# Redesigning a nanobody against UDP-glucose 4-epimerase

Target sequence: MNKANILVTGGLGYIGSHTSVELINNGYNVTIVDSLINSEKFILERIEKITGKKIPFYEFDITNYKKTSECFKENNFDFVIHFAALNQLMSQLNILIST

Starting nanobody: QVQLQESGGGLVQAGGSLRLSCAASGRTSNISIMGWFRQAPGKEREFVATIVLIVGLAYYTDSVKGRFTISRDNAKNTVYLQMNSLKPDDTAVYYCAALTSGIGEDGRLVSDYYWGQGTQVTVSS

Predicted complex (target, then binder):
Amino acid sequence: MNKANILVTGGLGYIGSHTSVELINNGYNVTIVDSLINSEKFILERIEKITGKKIPFYEFDITNYKKTSECFKENNFDFVIHFAALNQLMSQLNILIST
Amino acid sequence: QVQLQESGGGLVQAGGSLRLSCAASGRTSNISIMGWFRQAPGKEREFVATIVLIVGLAYYTDSVKGRFTISRDNAKNTVYLQMNSLKPDDTAVYYCAALTSGIGEDGRLVSDYYWGQGTQVTVSS
């Protein structure tokens, strides 16, 4: 298996969950980090059902340096998509996201 | 370390079309998301559209849905905004944005936003 390992932060949010499904369907290895502050864990089960894949998941806030460092050391991520940062920017700009 | 250059803005009559381009240069390997924001006089900068570069998945604000299309050319590190059926309310400075994500030397998640200088779009009635 020669697919990239991708970390998706905020991966159980609206944009993050849809993107995670698309990544998995394109053959990428996805790991999700989400604090579950503005999302629900049942979304992970939905992604797994849609894709037919078990998805490694970490529940923590990406501002937690220790947990972030441990996650990166346990995994060989090739790429990071930081939807947690995008969601924060959109919230600061009072932006409505289209479906 | 990332530079964004917008182009394609201008004056157009209502109902017309424009295509904006944003070329990224510099240390582009960590760019995961690119997009467009806009700011009209006296208003806050607002989200228009974004695209996840690796899969080409696009998201839009409601007011432009069905009229604007964001796309990408990964070989050129460039994203486009095709703007159709333009309205006077679309008048704004349009900013390209890029989000980088990576792992710093200390193992922390490093993330930065980069903004272009903006390109003026003016839609006359």
């Amino acid at each position: 298996m020669n697919k990239a390992n991708i970390l998706v932060t905020g991966g159980l949010g609206y944009i993050g969950s849809h993107t995670s499904v698309e990544l998995i369907n394109n053959g990428y290895n996805v790991t999700i980090v989400d604090s579950l502050i503005n999302s629900e864990k049942f979304i992970l089960e939905r992604i797994e059902k849609i894709t037919g894949k078990k998805i490694p998941f970490y529940e923590f806030d990406i501002t937690n340096y220790k947990k972030t460092s441990e996650c990166f050391k346990e995994n060989n991520f090739d790429f990071v998509i930081h939807f947690a940062a995008l969601n924060q920017l959109m919230s600061q700009l009072n932006i409505l996201i289209s479906t | 370390q990332v530079q964004l250059q917008e182009s394609g803005g201008g004056l157009v009559q209502a109902g017309g079309s424009l295509r904006l381009s944003c070329a990224a240069s510099g240390r582009t390997s960590n760019i995961s998301i690119m997009g467009w924001f806009r700011q009209a006089p006296g208003k806050e900068r607002e989200f228009v559209a974004t695209i996840v570069l690796i899969v080409g998945l696009a998201y839009y604000t409601d007011s432009v849905k069905g009229r604007f299309t964001i796309s990408r050319d990964n070989a050129k590190n460039t994203v486009y905004l095709q703007m159709n059926s333009l309205k006077p309310d679309d008048t704004a400075v349009y900013y390209c944005a890029a989000l980088t994500s990576g792992i710093g030397e200390d193992g922390r998640l490093v993330s930065d936003y980069y903004w272009g200088q903006g390109t003026q779009v003016t839609v006359s009635s």

The target was a UDP-glucose 4-epimerase from Bacteroidota, possibly a single domain of it. The site centred on a strand running from Phe79 to His82, flanked by helical stretches: one carrying Ile15, Thr19 and Leu23, another Tyr65 and Phe72, and a third running from Phe83 through Leu93.

In the starting nanobody, CDR1 lay against the strand, CDR2 covered the region around target Thr19, and CDR3 reached across the strand towards target Phe72. The binder's framework residues Phe37 and Phe47 met the target's C-terminal stretch. Numbering is sequential along each chain and follows no antibody scheme.

All structures were modelled, and every verdict on binding was predicted from those interfaces rather than measured.

## Round 1: Ser32Asn and Leu109Ser

With Ser32Asn in CDR1 and Leu109Ser in CDR3, the modelled interface deteriorated, and the starting design remained the running best. Binder Leu109 had nestled among target Ile62, Phe72, Val80 and His82, whereas serine offered only a hydrogen bond to His82. Asn32 stayed against target Phe79 and Ile81 and added a hydrogen bond to the Val80 backbone. The new polar contacts probably could not make up for vacating a largely hydrophobic patch.

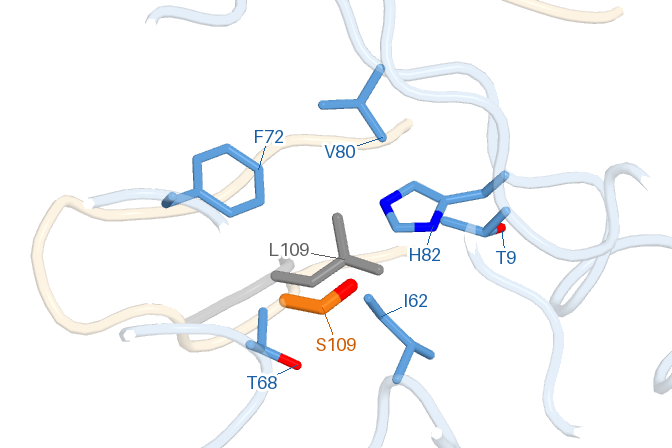
Leu109Ser beside target Ile62, Phe72, Val80 and His82, with the old side chain in gray, the new one in orange and target residues in blue. These views use one predicted model apiece and draw its polar contacts as dashes; the discussion ignores those that don't recur across predictions.

## Round 2: Val52Leu, Val55His, Leu99Ala and Leu109Phe

Val52Leu and Val55His in CDR2, combined with Leu99Ala and Leu109Phe in CDR3, were expected to reduce affinity sharply and were discarded. The complex could not be modelled reliably, so there were no new contacts to inspect. Previously, binder Val52 had rested on target Thr19 and Phe83, and Val55 on Glu22 and Leu23, while Leu99 only grazed the surface. Larger side chains may have crowded positions 52, 55 or 109, but no single change could be blamed.

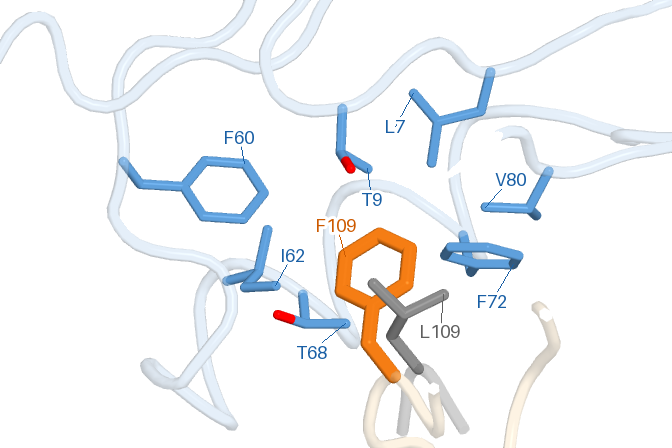
Leu109Phe, with target residues including Phe60, Ile62, Phe72 and Val80.

## Round 3: Leu99Gly, Ile103Val, Arg108Pro and Ser111Ile

CDR3 received Leu99Gly, Ile103Val, Arg108Pro and Ser111Ile, and the modelled interface deteriorated. Val103 extended its contacts from target Phe72 to Phe77, Asp78 and Phe79, Pro108 met Thr68 and Phe72 in place of Tyr65, and Ile111 stayed on His82. However, Gly99 made no lasting contact, binder Leu109 slipped off target Val80 and His82, and binder Ile33 left Ile81. Glycine and proline both alter backbone preferences and may have reshaped the loop at the expense of its hold on the strand.

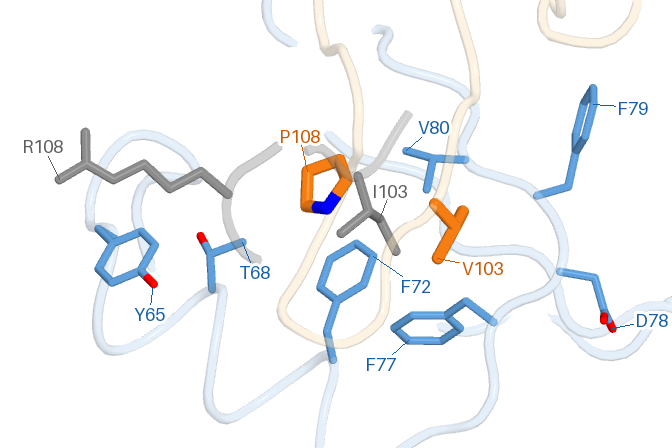
Ile103Val and Arg108Pro near target Tyr65, Thr68, Phe72 and Phe77 to Val80.

## Round 4: Ile31Glu, Ile33Thr, Leu99Gln and Ser111Thr

Reduced affinity was predicted for Ile31Glu and Ile33Thr in CDR1 together with Leu99Gln and Ser111Thr in CDR3. Binder Ile33 had leaned on target Ile81 and Phe83, but the smaller, more polar threonine merely brushed Leu86. Gln99 gained a hydrogen bond to the target His82 backbone, while positions 31 and 111 kept their partners. Lost nonpolar contact at position 33 seemed the likeliest cost.

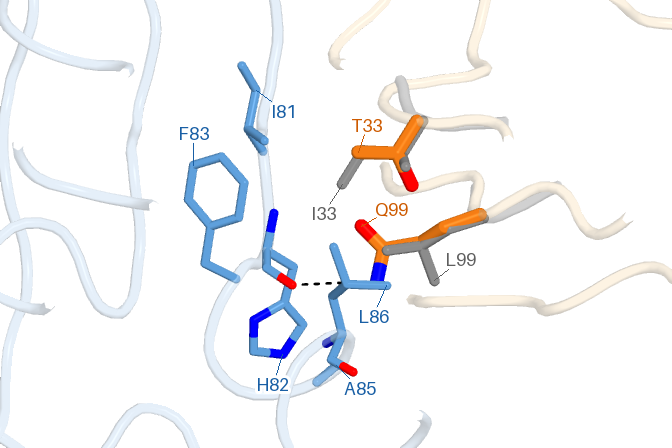
Leu99Gln and Ile33Thr beside target Ile81, His82, Phe83, Ala85 and Leu86.

## Round 5: Val52Ile and Ile54Leu

The conservative CDR2 changes Val52Ile and Ile54Leu left predicted affinity essentially unchanged and were not kept. Ile52 sat on target Thr19 and Phe83 as valine had, and Leu54 reached beyond target Tyr28 to Ile6 and Leu23. Meanwhile, binder Tyr59 lost its hydrogen bonds to target Thr19 and the Ile15 backbone, so gains and losses may have cancelled.

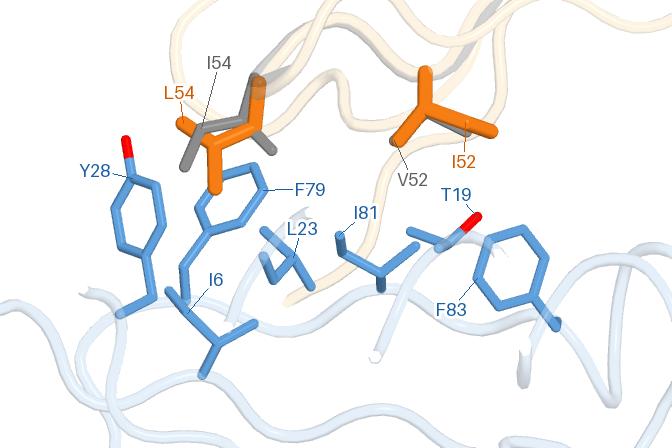
Ile54Leu and Val52Ile with target Ile6, Thr19, Leu23, Tyr28 and Phe83.

## Round 6: Val52His and Arg108Thr

Pairing Val52His in CDR2 with Arg108Thr in CDR3 made the modelled interface deteriorate severely, leaving the starting design still the running best. No dependable binding arrangement emerged. Histidine's polar ring may have fitted poorly where valine had met target Thr19 and Phe83, although replacing the arginine that lay against target Tyr65 could also have contributed.

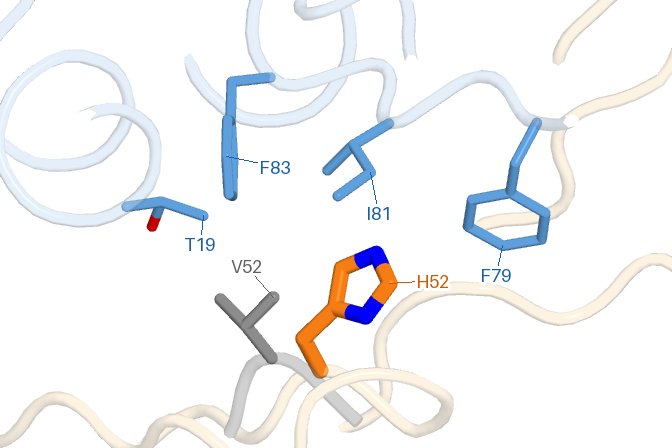
Val52His among target Thr19, Phe79, Ile81 and Phe83.

## Round 7: Ile31Met and Ile33Leu

With Ile31Met and Ile33Leu in CDR1, the modelled interface improved, and this became the running best. Met31 only skimmed target Phe79, as isoleucine had. Leu33 held on to target Phe83 and exchanged Ile81 for Leu86. Elsewhere, binder Phe37 picked up target Leu89, and binder Tyr113 picked up Ala85. Leucine's different branching may have seated the nanobody better against this hydrophobic helix, though its effect was not separated from that of Met31.

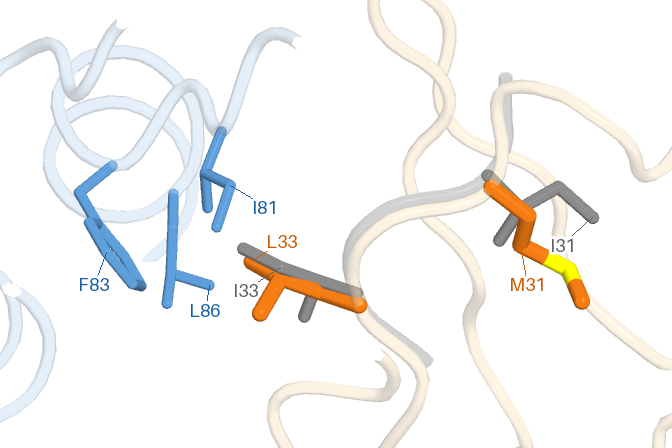
Ile33Leu and Ile31Met, with target Ile81, Phe83 and Leu86.

## Round 8: Ser32Asp, Leu57Ile, Ser101Thr and Gly107Asp

Ser32Asp in CDR1, Leu57Ile in CDR2, and Ser101Thr and Gly107Asp in CDR3 made no appreciable difference to expected affinity and were set aside. Asp32 added a hydrogen bond to the target His82 backbone, Thr101 touched His82 as well as Val80, and Ile57 remained on Glu22. Asp107 settled against target Ser69 and Phe72, which glycine had hardly reached. The cost of partly burying charged groups may have offset the extra contact.

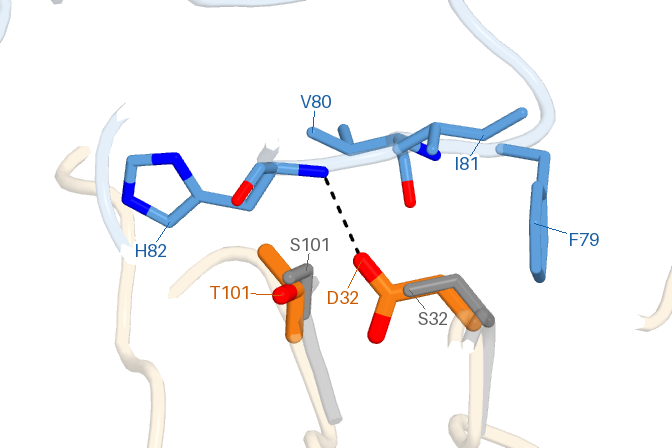
Ser32Asp and Ser101Thr along target Phe79 to His82.

## Round 9: Tyr59Trp and Tyr113Leu

Tyr59Trp in CDR2 and Tyr113Leu in CDR3 were expected to reduce affinity and were dropped. Tryptophan covered target Tyr14, Ile15 and His18 but lacked the tyrosine's hydrogen bonds to Ile15 and Thr19. Binder Tyr113 had lain on target Ala85 and Leu89 and hydrogen-bonded to the helix backbone, whereas leucine made only glancing contact with Leu93. Binder Leu33 and Phe37 also lost contacts with that helix's leucines, despite some gains elsewhere. Either change could have been responsible.

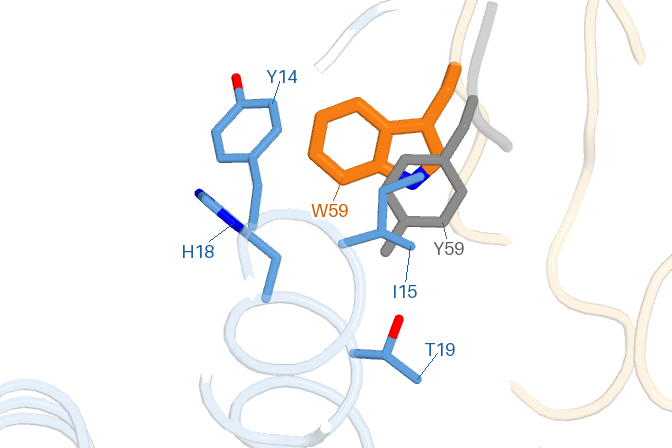
Tyr59Trp beside target Tyr14, Ile15, His18 and Thr19.

## Round 10: Ser29Val and Ser32Ile

After Ser29Val and Ser32Ile in CDR1, the modelled interface deteriorated badly, and neither was retained. Val29 lost serine's faint contact with target Phe79, and Ile32 kept Ile81 but also left Phe79. Further away, binder Phe37 lost target Leu89, and Tyr59 lost its hydrogen bond to the Thr19 backbone. Branched hydrophobic side chains may have displaced CDR1, but other contacts formed too, and the size of the drop was not fully explained.

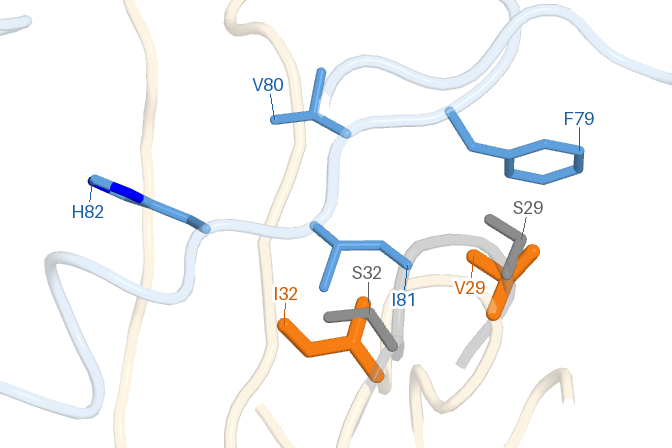
Ser32Ile and Ser29Val with target Phe79, Val80, Ile81 and His82.

## Round 11: Thr100Ile and Gly107Asn

The CDR3 changes Thr100Ile and Gly107Asn were expected to enhance affinity, and both entered the running best. Asn107 rested against target Ser69 and Phe72, as aspartate had in round 8, but without a charge. Binder Tyr113 gained packing against target Leu86 while losing a hydrogen bond to the Ala85 backbone. Position 100 had no persistent target contact before or after. The asparagine offered the more visible explanation, although Ile100 might have influenced the loop's shape.

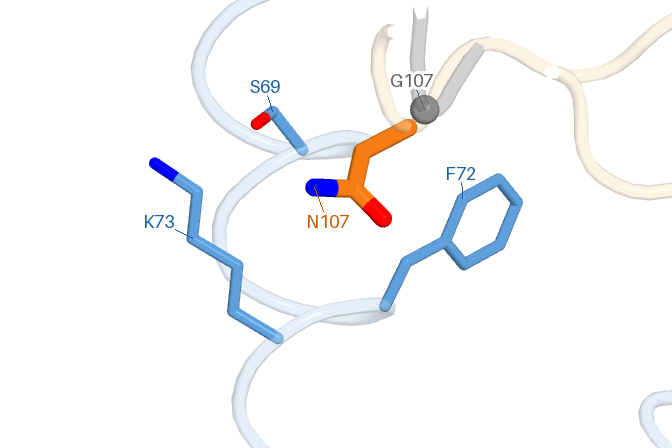
Gly107Asn next to target Ser69, Phe72 and Lys73.

## Round 12: Tyr59Met and Ile103Met

Tyr59Met in CDR2 and Ile103Met in CDR3 brought a large reduction in predicted affinity, so the running best stood. Met59 still touched target Ile15 but gave up His18 and all the tyrosine's hydrogen bonds. Met103 retained target Phe72 while losing Phe77 and Val80. Flexible methionine apparently reproduced neither the tyrosine's ring and hydroxyl nor the isoleucine's compact shape.

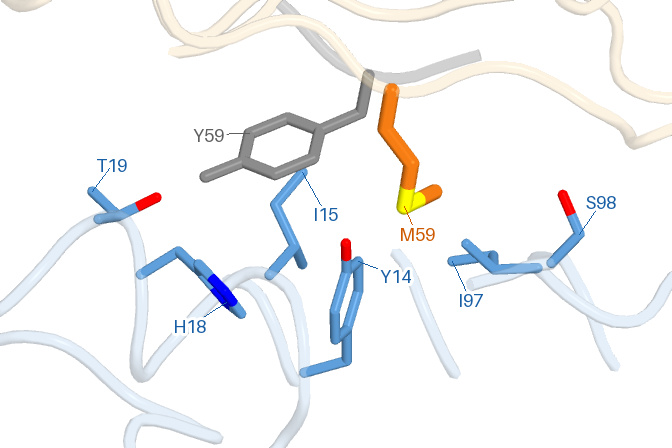
Tyr59Met, with target residues including Tyr14, Ile15, His18 and Thr19.

## Round 13: Ile54Val and Leu109Thr

When Ile54Val in CDR2 was combined with Leu109Thr in CDR3, the modelled interface deteriorated greatly, and the pair was rejected. Val54 preserved the contact with target Tyr28. Thr109 kept target Phe72 and His82 but no longer reached Ile62 or Val80. As in round 1, a shorter, polar residue at 109 left hydrophobic partners behind, making it the stronger suspect.

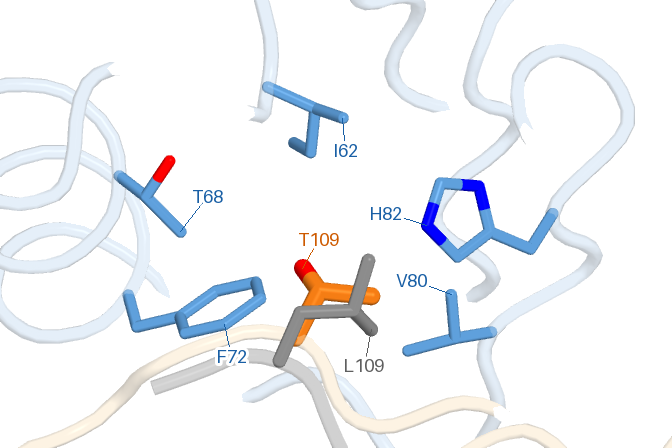
Leu109Thr among target Ile62, Thr68, Phe72, Val80 and His82.

## Round 14: Val52Ile, Ile54Leu, Arg108Asn and Tyr113Phe

Val52Ile and Ile54Leu returned in CDR2, now with Arg108Asn and Tyr113Phe in CDR3, and the modelled interface improved. All were carried into the running best. Leu54 added target Leu23 and Phe79 to Tyr28, while Ile52 and Asn108 kept their predecessors' partners. Phe113 still covered target Ala85, Leu86 and Leu89, suggesting that this nonpolar patch needed no hydroxyl. Binder Tyr59 gained target Tyr14, although binder Leu33, Leu57 and Ile103 each lost some contact.

Because the CDR2 pair had been neutral in round 5, the gain may have come from the CDR3 changes or from the altered background.

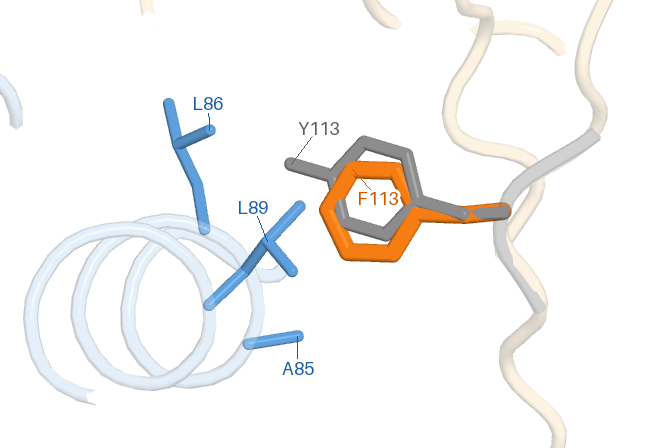
Tyr113Phe against target Ala85, Leu86 and Leu89.

## Round 15: Asn30Gly and Val110Ser

With Asn30Gly in CDR1 and Val110Ser in CDR3, predicted affinity held about level, and the changes were not adopted. Position 30 only grazed target Phe79 in either form, and position 110 did not engage the target steadily. Their peripheral placement probably explained the tolerance, even though binder Leu33 lost its contact with target Phe83.

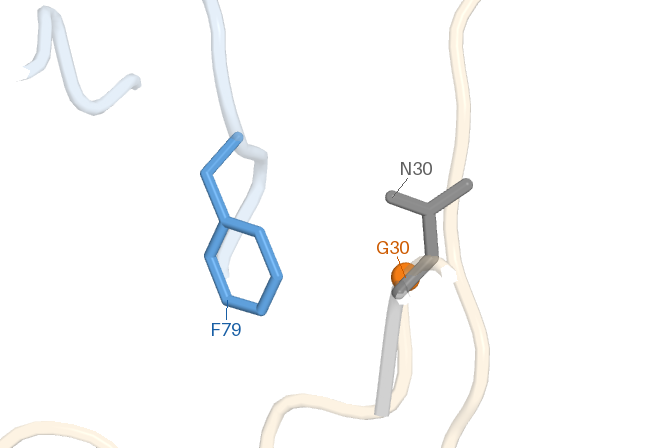
Asn30Gly near target Phe79.

## Round 16: Tyr59Ile and Ser111Leu

Tyr59Ile in CDR2 and Ser111Leu in CDR3 were expected to reduce affinity steeply and were discarded. Ile59 kept only target Ile15, losing Tyr14, His18 and the hydrogen bonds to Thr19 and the Ile15 backbone. Leu111 added target Ala85 to His82, but binder Phe37 came away from target Leu89 and Leu93, and binder Glu44 from Leu96. Removing the tyrosine was again a plausible cause, though extra bulk at 111 may also have shifted the framework.

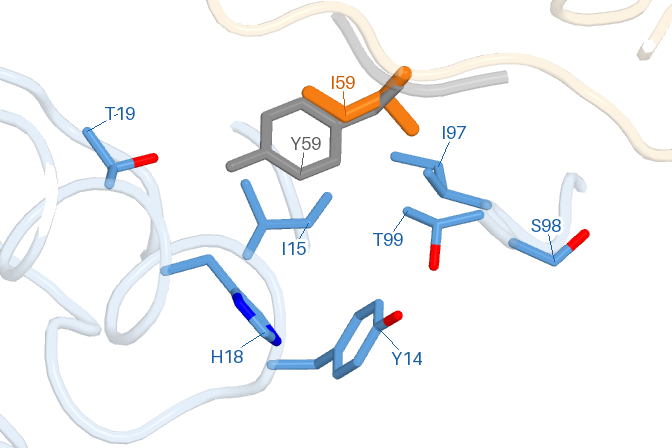
Tyr59Ile, with target residues including Tyr14, Ile15, His18 and Thr19.

## The final design

The best design came from round 14, and its predicted affinity was far better than the starting nanobody's. It carried Ile31Met, Ile33Leu, Val52Ile, Ile54Leu, Thr100Ile, Gly107Asn, Arg108Asn and Tyr113Phe, and its interface was modelled with confidence.

Final sequence: QVQLQESGGGLVQAGGSLRLSCAASGRTSNMSLMGWFRQAPGKEREFVATIILLVGLAYYTDSVKGRFTISRDNAKNTVYLQMNSLKPDDTAVYYCAALISGIGEDNNLVSDFYWGQGTQVTVSS

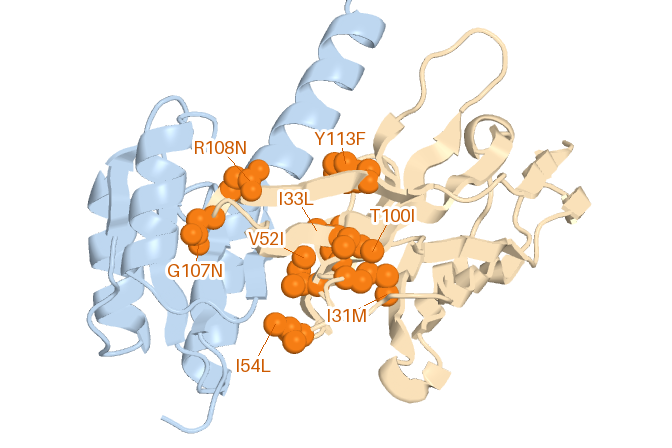
The whole final complex, with the target in pale blue, the binder in pale orange and side chains that differ from the start as orange spheres.

## What this target wants from a binder

The predictions favored closely fitted hydrophobic side chains across the strand and its neighbouring helices, with a few well-placed polar groups. Every round combined changes, so preferences at individual positions remain inferences.

The most consistent were for binder Tyr59, whose ring and hydroxyl suited the target surface from Tyr14 to Thr19, and Leu109, which bridged target Ile62, Phe72, Val80 and His82. Every design that replaced either fared worse.

Around these, the models favored leucine at binder position 33 near target Phe83, valine or isoleucine at 52 against Thr19 and Phe83, leucine or isoleucine at 54 by Tyr28, and isoleucine at 103 on Phe72. They also favored a neutral asparagine at 107 beside target Ser69 and an aromatic ring at 113 over Ala85, Leu86 and Leu89, with the binder's Phe37 resting on the same helix.

The predictions argued against short polar residues at binder positions 33 and 109, histidine at 52, branched hydrophobic residues at 29 and 32 together, and the combination of glycine at 99 with proline at 108. New hydrogen bonds did not rescue the designs in which positions 33 or 109 gave up their hydrophobic packing.